Designing an antibody Fv against a Lentilactobacillus Fur family regulator

An arginine projects from a helix in the middle of this site, within reach of both heavy-chain acids and an aromatic ring of the starting antibody. It belongs to the target, a Fur family transcriptional regulator from Lentilactobacillus, and is flanked by polar loops and nearby strands. All structures and binding outcomes here are computer predictions, not measurements.

Target sequence: MPAAIEQATKVLKENNFKITKQRRAMIEFLVGTATHKFVEVTSIDDFMRKTFPNMSHNTIYRNISEFANLGIVERQVQGDRASVKFQCDFQHEHHHHFICSNCGKVIELKDCPLSPEITSQLAGCEVTGHLFQIYGLCPQCVNLMNN

Starting Fv: VH: QVQLQQSDAELVKPGASVKISCKASGYTFTDLEIHWAKQKPEQGLEWIGYIDPEDGDTKYNEKFKGKATLTADKSSSTAYMQLNSLTSEDSAVYFCKRDDNKHWGQGTTLTVSS VL: DIQMTQSPASLSVSVGETVTITCRASENIYNAVAWYQQKQGKSPQLLVYAASNLADGVPSRFSGSGSGTQYSLKINSLQSEDFGSYYCQHFDILPETFGGGTRLEIK

This is the structural model for those sequences.
């Protein structure tokens, strides 16, 4: 939590953005809800406007665009919905895979496993990337081995 | 209720400067940026820039840098846009709006005539 | 800069018809689009924000849709008060830009 928030804050400061209470609250919300999955922009909008009733929709969307341009978040569109995920790797492309040890089947993992609990253990470190792979047996191979 | 009241229409000579005002009421003036837009009769809307009235921070469309200067006065809850070195191409209706896209001023017609 | 290409430039239609106006962004704007109605001599009035959310007080015959680079405003069962000009605008990255507008006229 603090390490991820602190790193995002550092990126904002380095790019001449003020750390307003609104930006900090948005980062905290994203770290808490969107580190391991994409969250719809409307959910971020709802949270921010509940917390700051005078904040405009335009400001919320602009902050998200600024965060995306700075690499703090990743944006996607699926169907008609725009969604956002907190970036767990600020500097490098990364791969998250399950690999079947028997047949080699690869399953892409969409959620980032790098949690605030893990990144907080690296206080004072500069994280330049990570690799996350799970090894095991796919469902088909599990069934074969149980016979 | 939220209102943005703009100054009256202006008729000015080429080469002059003009300062258009946008007085805000019905909300805390420093809560939201004020944007400005230009509209010519046969052309659409062009975004000029915005000002954050809390600290005076501005962002400009590159097309309008050097042409427009945005300021704000917290004590009077008024945003201003100054347009310099006026030419006939600057003749237009100018709007202020809040960063919410919902609240617009009524528009100020600027006519630059020799 | 993100360019917004709006079509059609004008329409002549009758009351009760259904109208669709489109805007294409030159790059993904992630639903950061607003739609406005503007009456002659008046300021723009917000109809739709964030692609599909109806602004307060706007009749339900208006709807917005789209994602990515392609967005639409639809007016079902056009009423006499709906004639005027319509604009899209993105607010994703600066500068904000507007579509060229659509003039909706009574036939």
């Amino acid at each position: 939590m603090p390490a991820a928030i602190e790193q995002a804050t550092k990126v904002l400061k380095e790019n001449n953005f003020k750390i307003t209470k609104q930006r900090r609250a948005m980062i905290e919300f994203l770290v808490g809800t969107a580190t391991h999955k994409f969250v719809e922009v409307t959910s971020i909008d709802d949270f921010m406007r509940k917390t700051f009733p005078n904040m405009s929709h335009n400001t919320i969307y602009r902050n998200i665009s600024e965060f995306a341009n700075l690499g703090i978040v990743e944006r996607q569109v699926q169907g008609d919905r725009a969604s956002v995920k907190f970036q767990c790797d600020f500097q490098h492309e990364h791969h998250h895979h399950f690999i079947c040890s028997n047949c080699g089947k690869v399953i892409e993992l969409k959620d980032c496993p790098l949690s605030p609990e893990i990144t907080s253990q690296l206080a004072g470190c500069e994280v330049t990337g990570h690799l996350f792979q799970i090894y095991g047996l796919c469902p088909q191979c599990v069934n074969l081995m149980n016979n | 209720q939220v209102q943005l009241q703009q100054s009256d229409a202006e008729l000015v000579k080429p080469g002059a400067s003009v300062k258009i005002s946008c007085k805000a009421s019905g909300y805390t003036f420093t809560d939201l940026e004020i944007h400005w837009a230009k509209q010519k009769p046969e052309q659409g809307l062009e975004w000029i820039g915005y000002i954050d009235p809390e600290d005076g921070d501005t962002k400009y469309n590159e097309k309008f840098k050097g042409k427009a200067t945005l300021t704000a006065d917290k004590s009077s809850s008024t945003a201003y846009m100054q347009l310099n070195s006026l030419t006939s191409e600057d003749s237009a209706v100018y709007f202020c709006k809040r960063d919410d896209n919902k609240h617009w001023g009524q528009g100020t017609t600027l006519t630059v005539s020799s | 800069d993100i360019q917004m290409t709006q079509s059609p430039a004008s329409l002549s239609v009758s009351v009760g018809e259904t109208v669709t106006i489109t805007c294409r962004a030159s790059e993904n704007i992630y639903n950061a689009v607003a739609w406005y109605q503007q009456k002659q001599g008046k300021s723009p009035q917000l109809l739709v924000y964030a692609a599909s959310n109806l602004a307060d007080g706007v009749p339900s015959r208006f709807s917005g849709s789209g994602s990515g680079t392609q967005y639409s405003l639809k007016i079902n069962s056009l009423q006499s008060e709906d004639f005027g000009s319509y604009y899209c605008q993105h607010f994703d990255i600066l500068p904000e830009t507007f579509g060229g507008g659509t003039r909706l006229e009574i036939k």

HC and LC mark the binder's heavy and light chains, each numbered sequentially rather than by an antibody scheme. The central arginine is target R62. At the start, the HC meets it and target K18, N54, S56, N58 and T59, while the LC runs from target H57 and Y61 to the stretch between R75 and A82. Each round is compared with the parent, the best design so far.

Round 1. LC Y30F leaves predicted affinity about the same. In CDR-L1, either ring packs against target R75, Q76 and V77, so the tyrosine hydroxyl appears dispensable. The starting design remains the parent.

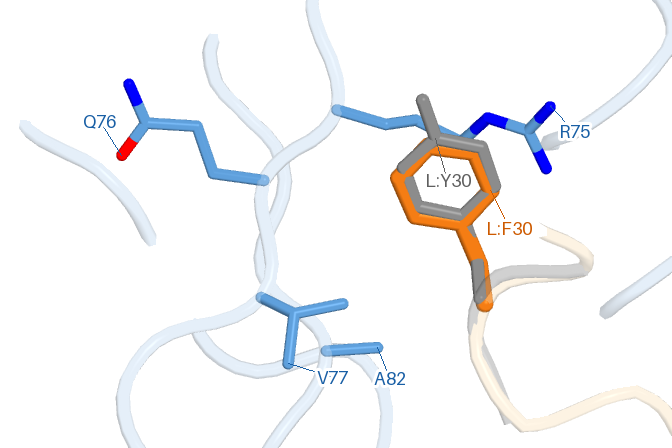
LC Y30F beside target R75, Q76, V77 and A82, with the old side chain in gray, the new one in orange and target residues in blue. Each close-up shows one of several predicted models, with close polar atoms joined by dashes; the text counts only contacts that most of the models share.

Round 2. LC D92N is predicted to weaken binding. This CDR-L3 position keeps its backbone hydrogen bond to target S65, but its salt bridge with target R75 becomes a neutral hydrogen bond, a plausible cost. Elsewhere, LC E96 gains a salt bridge with target R62, while LC N31 loses its packing against target A82 and LC S67 its hydrogen bond to target G79. The mutation is not kept.

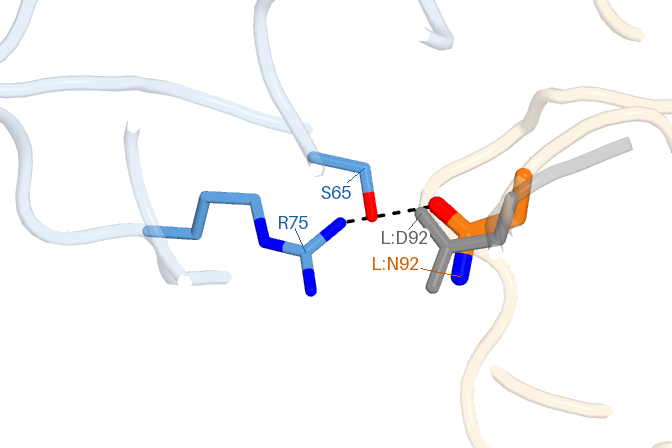
LC D92N with target S65 and R75.

Round 3. HC D99N/N101G with LC Y30F/D92N comes out ahead in the prediction and becomes the parent. In CDR-H3, HC N99 still hydrogen-bonds to target S56, T59 and, through the backbone, N58, but gives up the aspartate's salt bridge with R62 and some of its other contacts. HC N101 only grazed target N58, and the glycine makes no lasting contact. LC F30 adds packing against target A82 as LC N31 loses it, and LC N92 bonds as in round 2.

Neither LC mutation helps alone, which suggests that the gain comes from the HC pair or from the combination. An amide may fit this polar patch more easily than a charge, and glycine may relax the loop, but neither idea is tested separately.

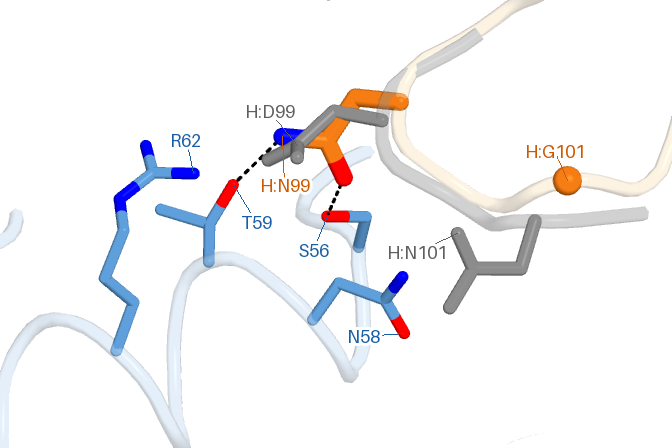
HC D99N/N101G with target S56, N58, T59 and R62.

Round 4. With HC L32F/D55E and LC Y49R/F91L, predicted affinity decreases sharply, and the set is dropped. The model cannot place this variant reliably, so only the old contacts offer clues. HC L32 brushes target N54 and S56, and HC D55 pairs with target K18. Framework residue LC Y49 packs against and hydrogen-bonds to target H57, while LC F91 lies against target N58 and Y61. Removing two aromatic rings could be costly, but no single mutation can be blamed.

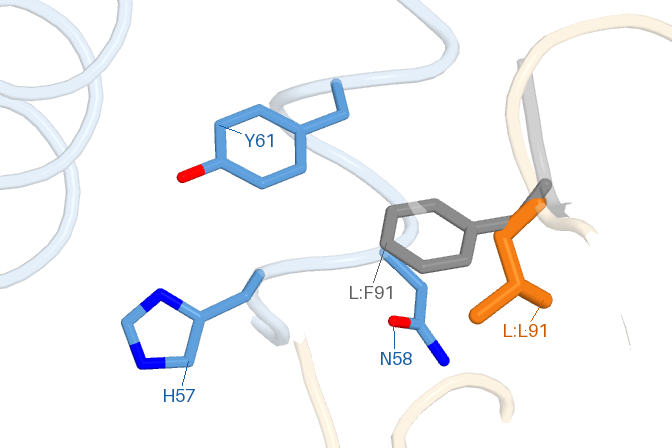
LC F91L with target H57, N58 and Y61.

Round 5. LC N92M falls behind the parent in the prediction and is set aside. Methionine retains the backbone hydrogen bond to target S65 and adds packing there, but loses the hydrogen bond to target R75. The added nonpolar contact apparently does not make up for that polar link.

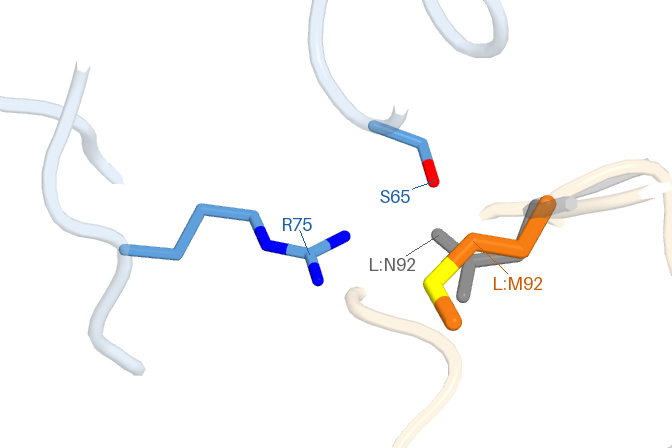
LC N92M with target S65 and R75.

Round 6. Predicted affinity decreases with HC D55K, so the aspartate stays. It packs against target K18 and forms a salt bridge with it from CDR-H2, whereas the lysine hardly reaches K18, as might be expected of like charges. HC D57 takes over the salt bridge, without restoring the predicted affinity.

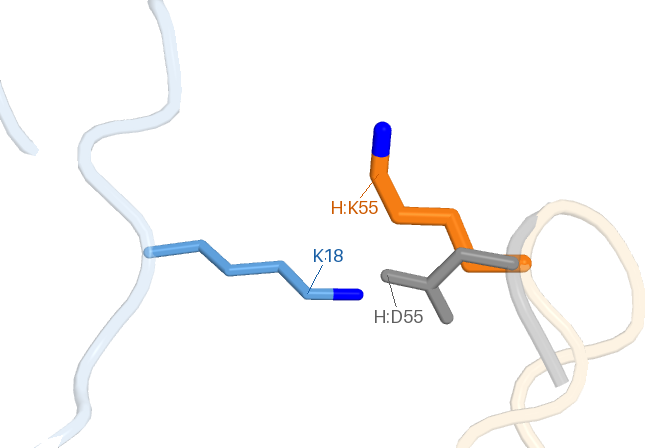
HC D55K with target K18.

Round 7. HC D31G/D100R with LC Y49D/E96D is predicted to weaken binding greatly, and the parent stands. No dependable pose emerges. In the parent, HC D31 hydrogen-bonds to and packs against target N54, HC D100 skims target S56, LC Y49 holds target H57, and LC E96 pairs with target R62. Three of these side chains shrink and the other reverses its charge beside a basic site, so several causes are plausible.

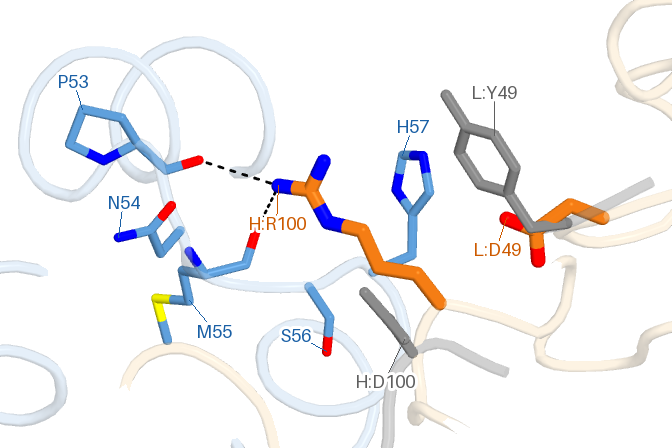
HC D100R and LC Y49D with target P53, N54, M55, S56 and H57.

Round 8. HC L32V/E33G with LC N28T/F91Y comes out far behind in the prediction and is discarded. Its binding geometry is uncertain. HC L32 and LC N28 make only glancing contacts in the parent, but glycine cannot replace the salt bridge from HC E33 to target R62. The new hydroxyl at LC 91 might also crowd target N58 and Y61, though the effects cannot be separated.

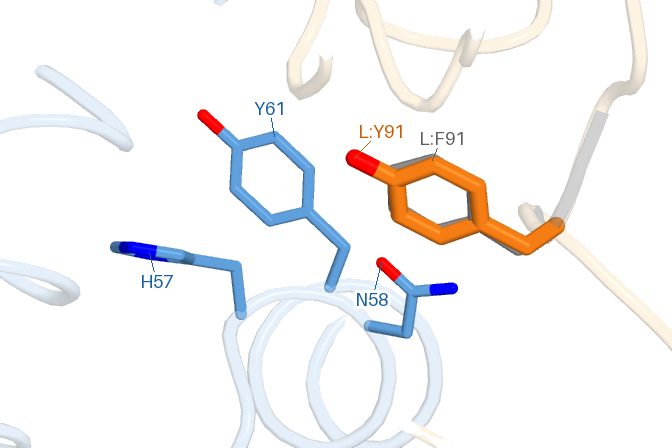
LC F91Y, laid onto the parent's pose, with target H57, N58 and Y61.

Round 9. LC I93N increases predicted affinity and is carried forward into the new parent. The CDR-L3 isoleucine lightly touches target S65, E66 and N69, and the asparagine only S65. No new bond accounts for the gain. A polar side chain may simply suit this polar edge better than a hydrophobic one with little to pack against.

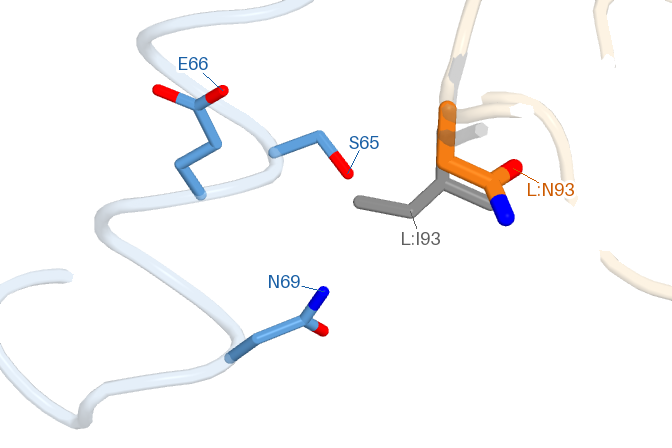
LC I93N with target S65, E66 and N69.

Round 10. Predicted affinity decreases steeply for HC D31N/Y50V/N99F with LC F30R, and none of these is kept. The model settles on no convincing complex. The set alters the partner of target N54, removes the HC Y50 ring from target R62, and strips HC 99 of its hydrogen-bonding side chain. It also puts a positive charge where LC F30 packs against target R75. Any of these could contribute.

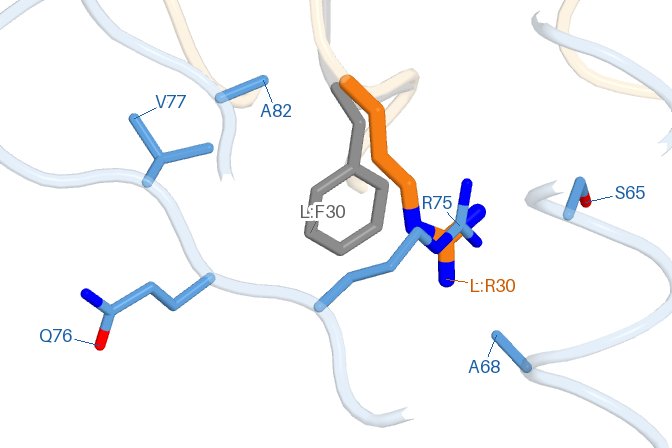
LC F30R, laid onto the parent's pose, with target S65, A68, R75, Q76, V77 and A82.

Round 11. LC F30S is predicted to weaken binding substantially, so phenylalanine stays. Serine hydrogen-bonds to target R75, and LC N92 gains a hydrogen bond to target S65, but the ring's packing across target R75, Q76 and V77 disappears. Covering this strand seems to matter more than adding polar bonds.

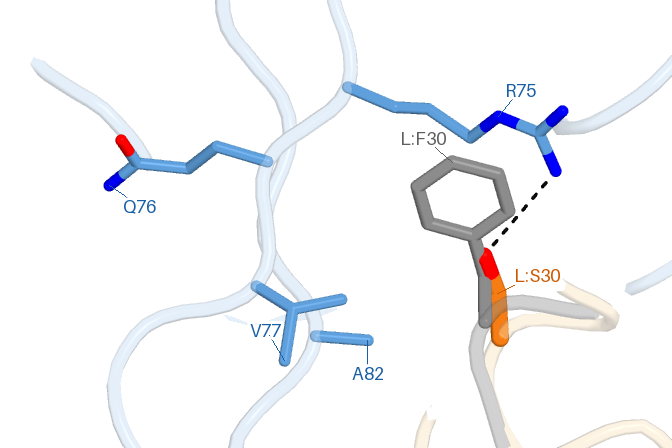
LC F30S with target R75, Q76, V77 and A82.

Round 12. HC E33Q/D100H with LC A50W/E96L lands far behind in the prediction, leaving the parent unchanged. Without a trustworthy pose, the explanation is tentative. HC E33 and LC E96 supply the parent's two salt bridges to target R62, and both acids are removed. Tryptophan may also be too large where LC A50, in CDR-L2, fits against target Y61. HC D100 only brushes target S56 and N58.

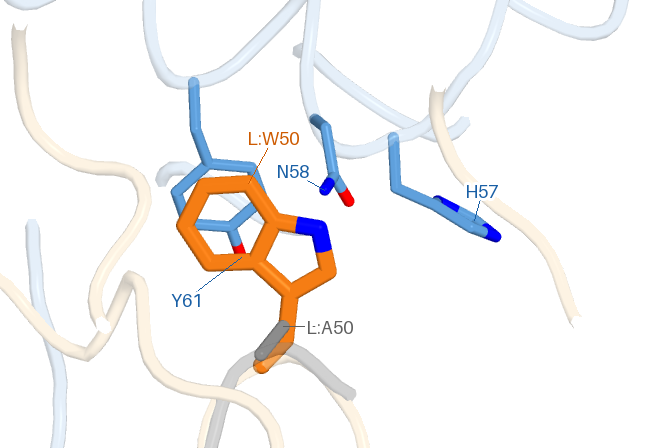
LC A50W, laid onto the parent's pose, with target H57, N58 and Y61.

Round 13. LC F30L decreases predicted affinity and is not adopted. Leucine packs against target R75 and A82 but loses Q76 and V77. LC N92 trades its hydrogen bond to target R75 for another to S65, and a close approach of like charges between HC K102 and target R49 disappears. With tyrosine matching phenylalanine, leucine behind and serine far behind, the predictions suggest that this position needs a broad, flat surface.

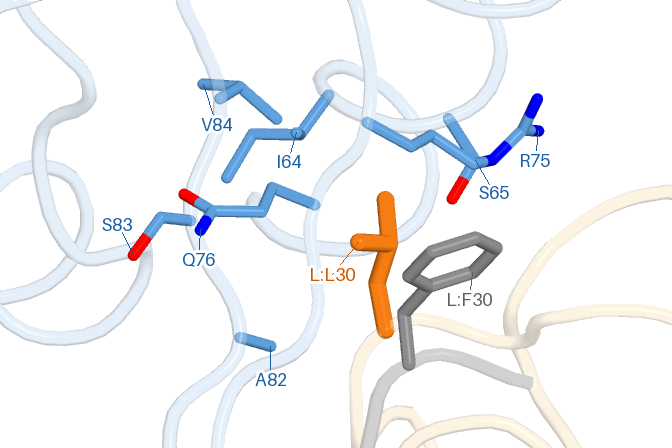
LC F30L with target R75, Q76, A82 and their neighbours.

Round 14. LC N92Y brings a large decrease in predicted affinity, and asparagine is retained. Tyrosine packs against target S65 and R75 and still hydrogen-bonds to R75, but the backbone hydrogen bond to S65 is gone. The bulky ring may displace the loop. Together with the methionine result, this points to a short polar side chain here.

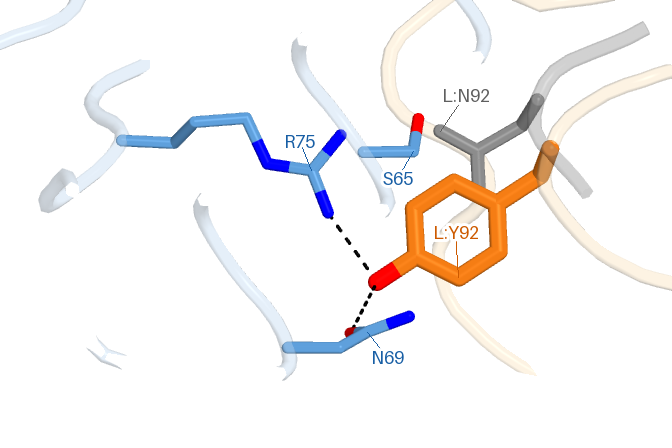
LC N92Y with target S65, N69 and R75.

Round 15. LC N28S/F30V/N31G/F91I comes out well behind in the prediction and is dropped. LC S28 remains peripheral, LC V30 packs only against target R75, and LC I91 keeps target N58 but loses Y61. LC G31 gives up the hydrogen bond to the target D80 backbone and the packing against A82. Although LC N92 gains a hydrogen bond to target S65, HC D31, L32 and Y50 lose their packing against target N54, S56 and R62, respectively. The smaller side chains seem to loosen the whole interface, with no one mutation isolated.

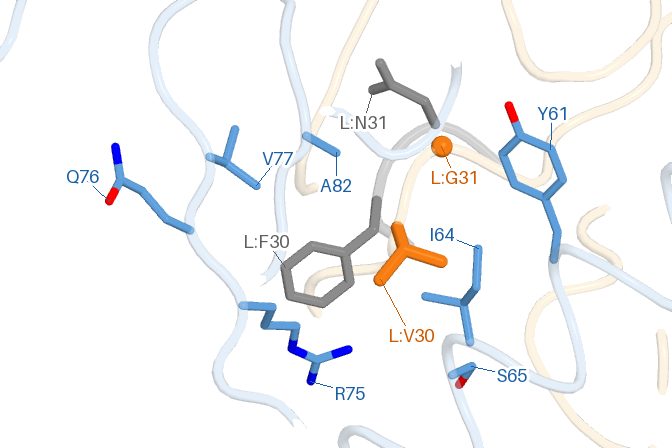
LC F30V/N31G with target Y61, R75, Q76, V77 and A82.

The best design is the parent from round 9, carrying HC D99N/N101G and LC Y30F/D92N/I93N. It comes out far ahead of the start in the prediction, with a confidently modelled interface.

Final Fv: VH: QVQLQQSDAELVKPGASVKISCKASGYTFTDLEIHWAKQKPEQGLEWIGYIDPEDGDTKYNEKFKGKATLTADKSSSTAYMQLNSLTSEDSAVYFCKRNDGKHWGQGTTLTVSS VL: DIQMTQSPASLSVSVGETVTITCRASENIFNAVAWYQQKQGKSPQLLVYAASNLADGVPSRFSGSGSGTQYSLKINSLQSEDFGSYYCQHFNNLPETFGGGTRLEIK

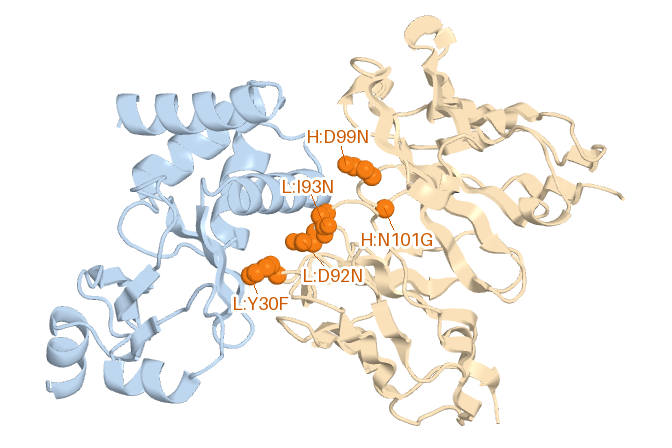
The final complex, with the target in pale blue, the binder in pale orange and side chains that differ from the start as orange spheres.

The clearest preferences in the predictions are an aromatic ring at LC 30 across target R75, Q76 and V77, and an acid rather than a base at HC 55 facing target K18. They also favor a short polar residue at LC 92 between target S65 and R75, and asparagine over isoleucine at LC 93. Aspartate leads asparagine at LC 92 when compared alone, so that amide is not an established gain. HC N99, bonded to target S56, N58 and T59, and HC G101 are favored only as part of a combination.

The remaining contacts are tested only in groups, or not at all. In the favored model, the acids HC E33 and LC E96 surround target R62, along with HC Y50 and LC L94. LC F91 and the small LC A32 and A50 enclose target Y61, LC Y49 holds target H57, and HC D31 and LC N31 bond to target N54 and D80, respectively. The predictions argue against shrinking the LC 30 ring, adding bulk at LC 92, placing positive charge opposite target K18, or replacing several of these contacts at once.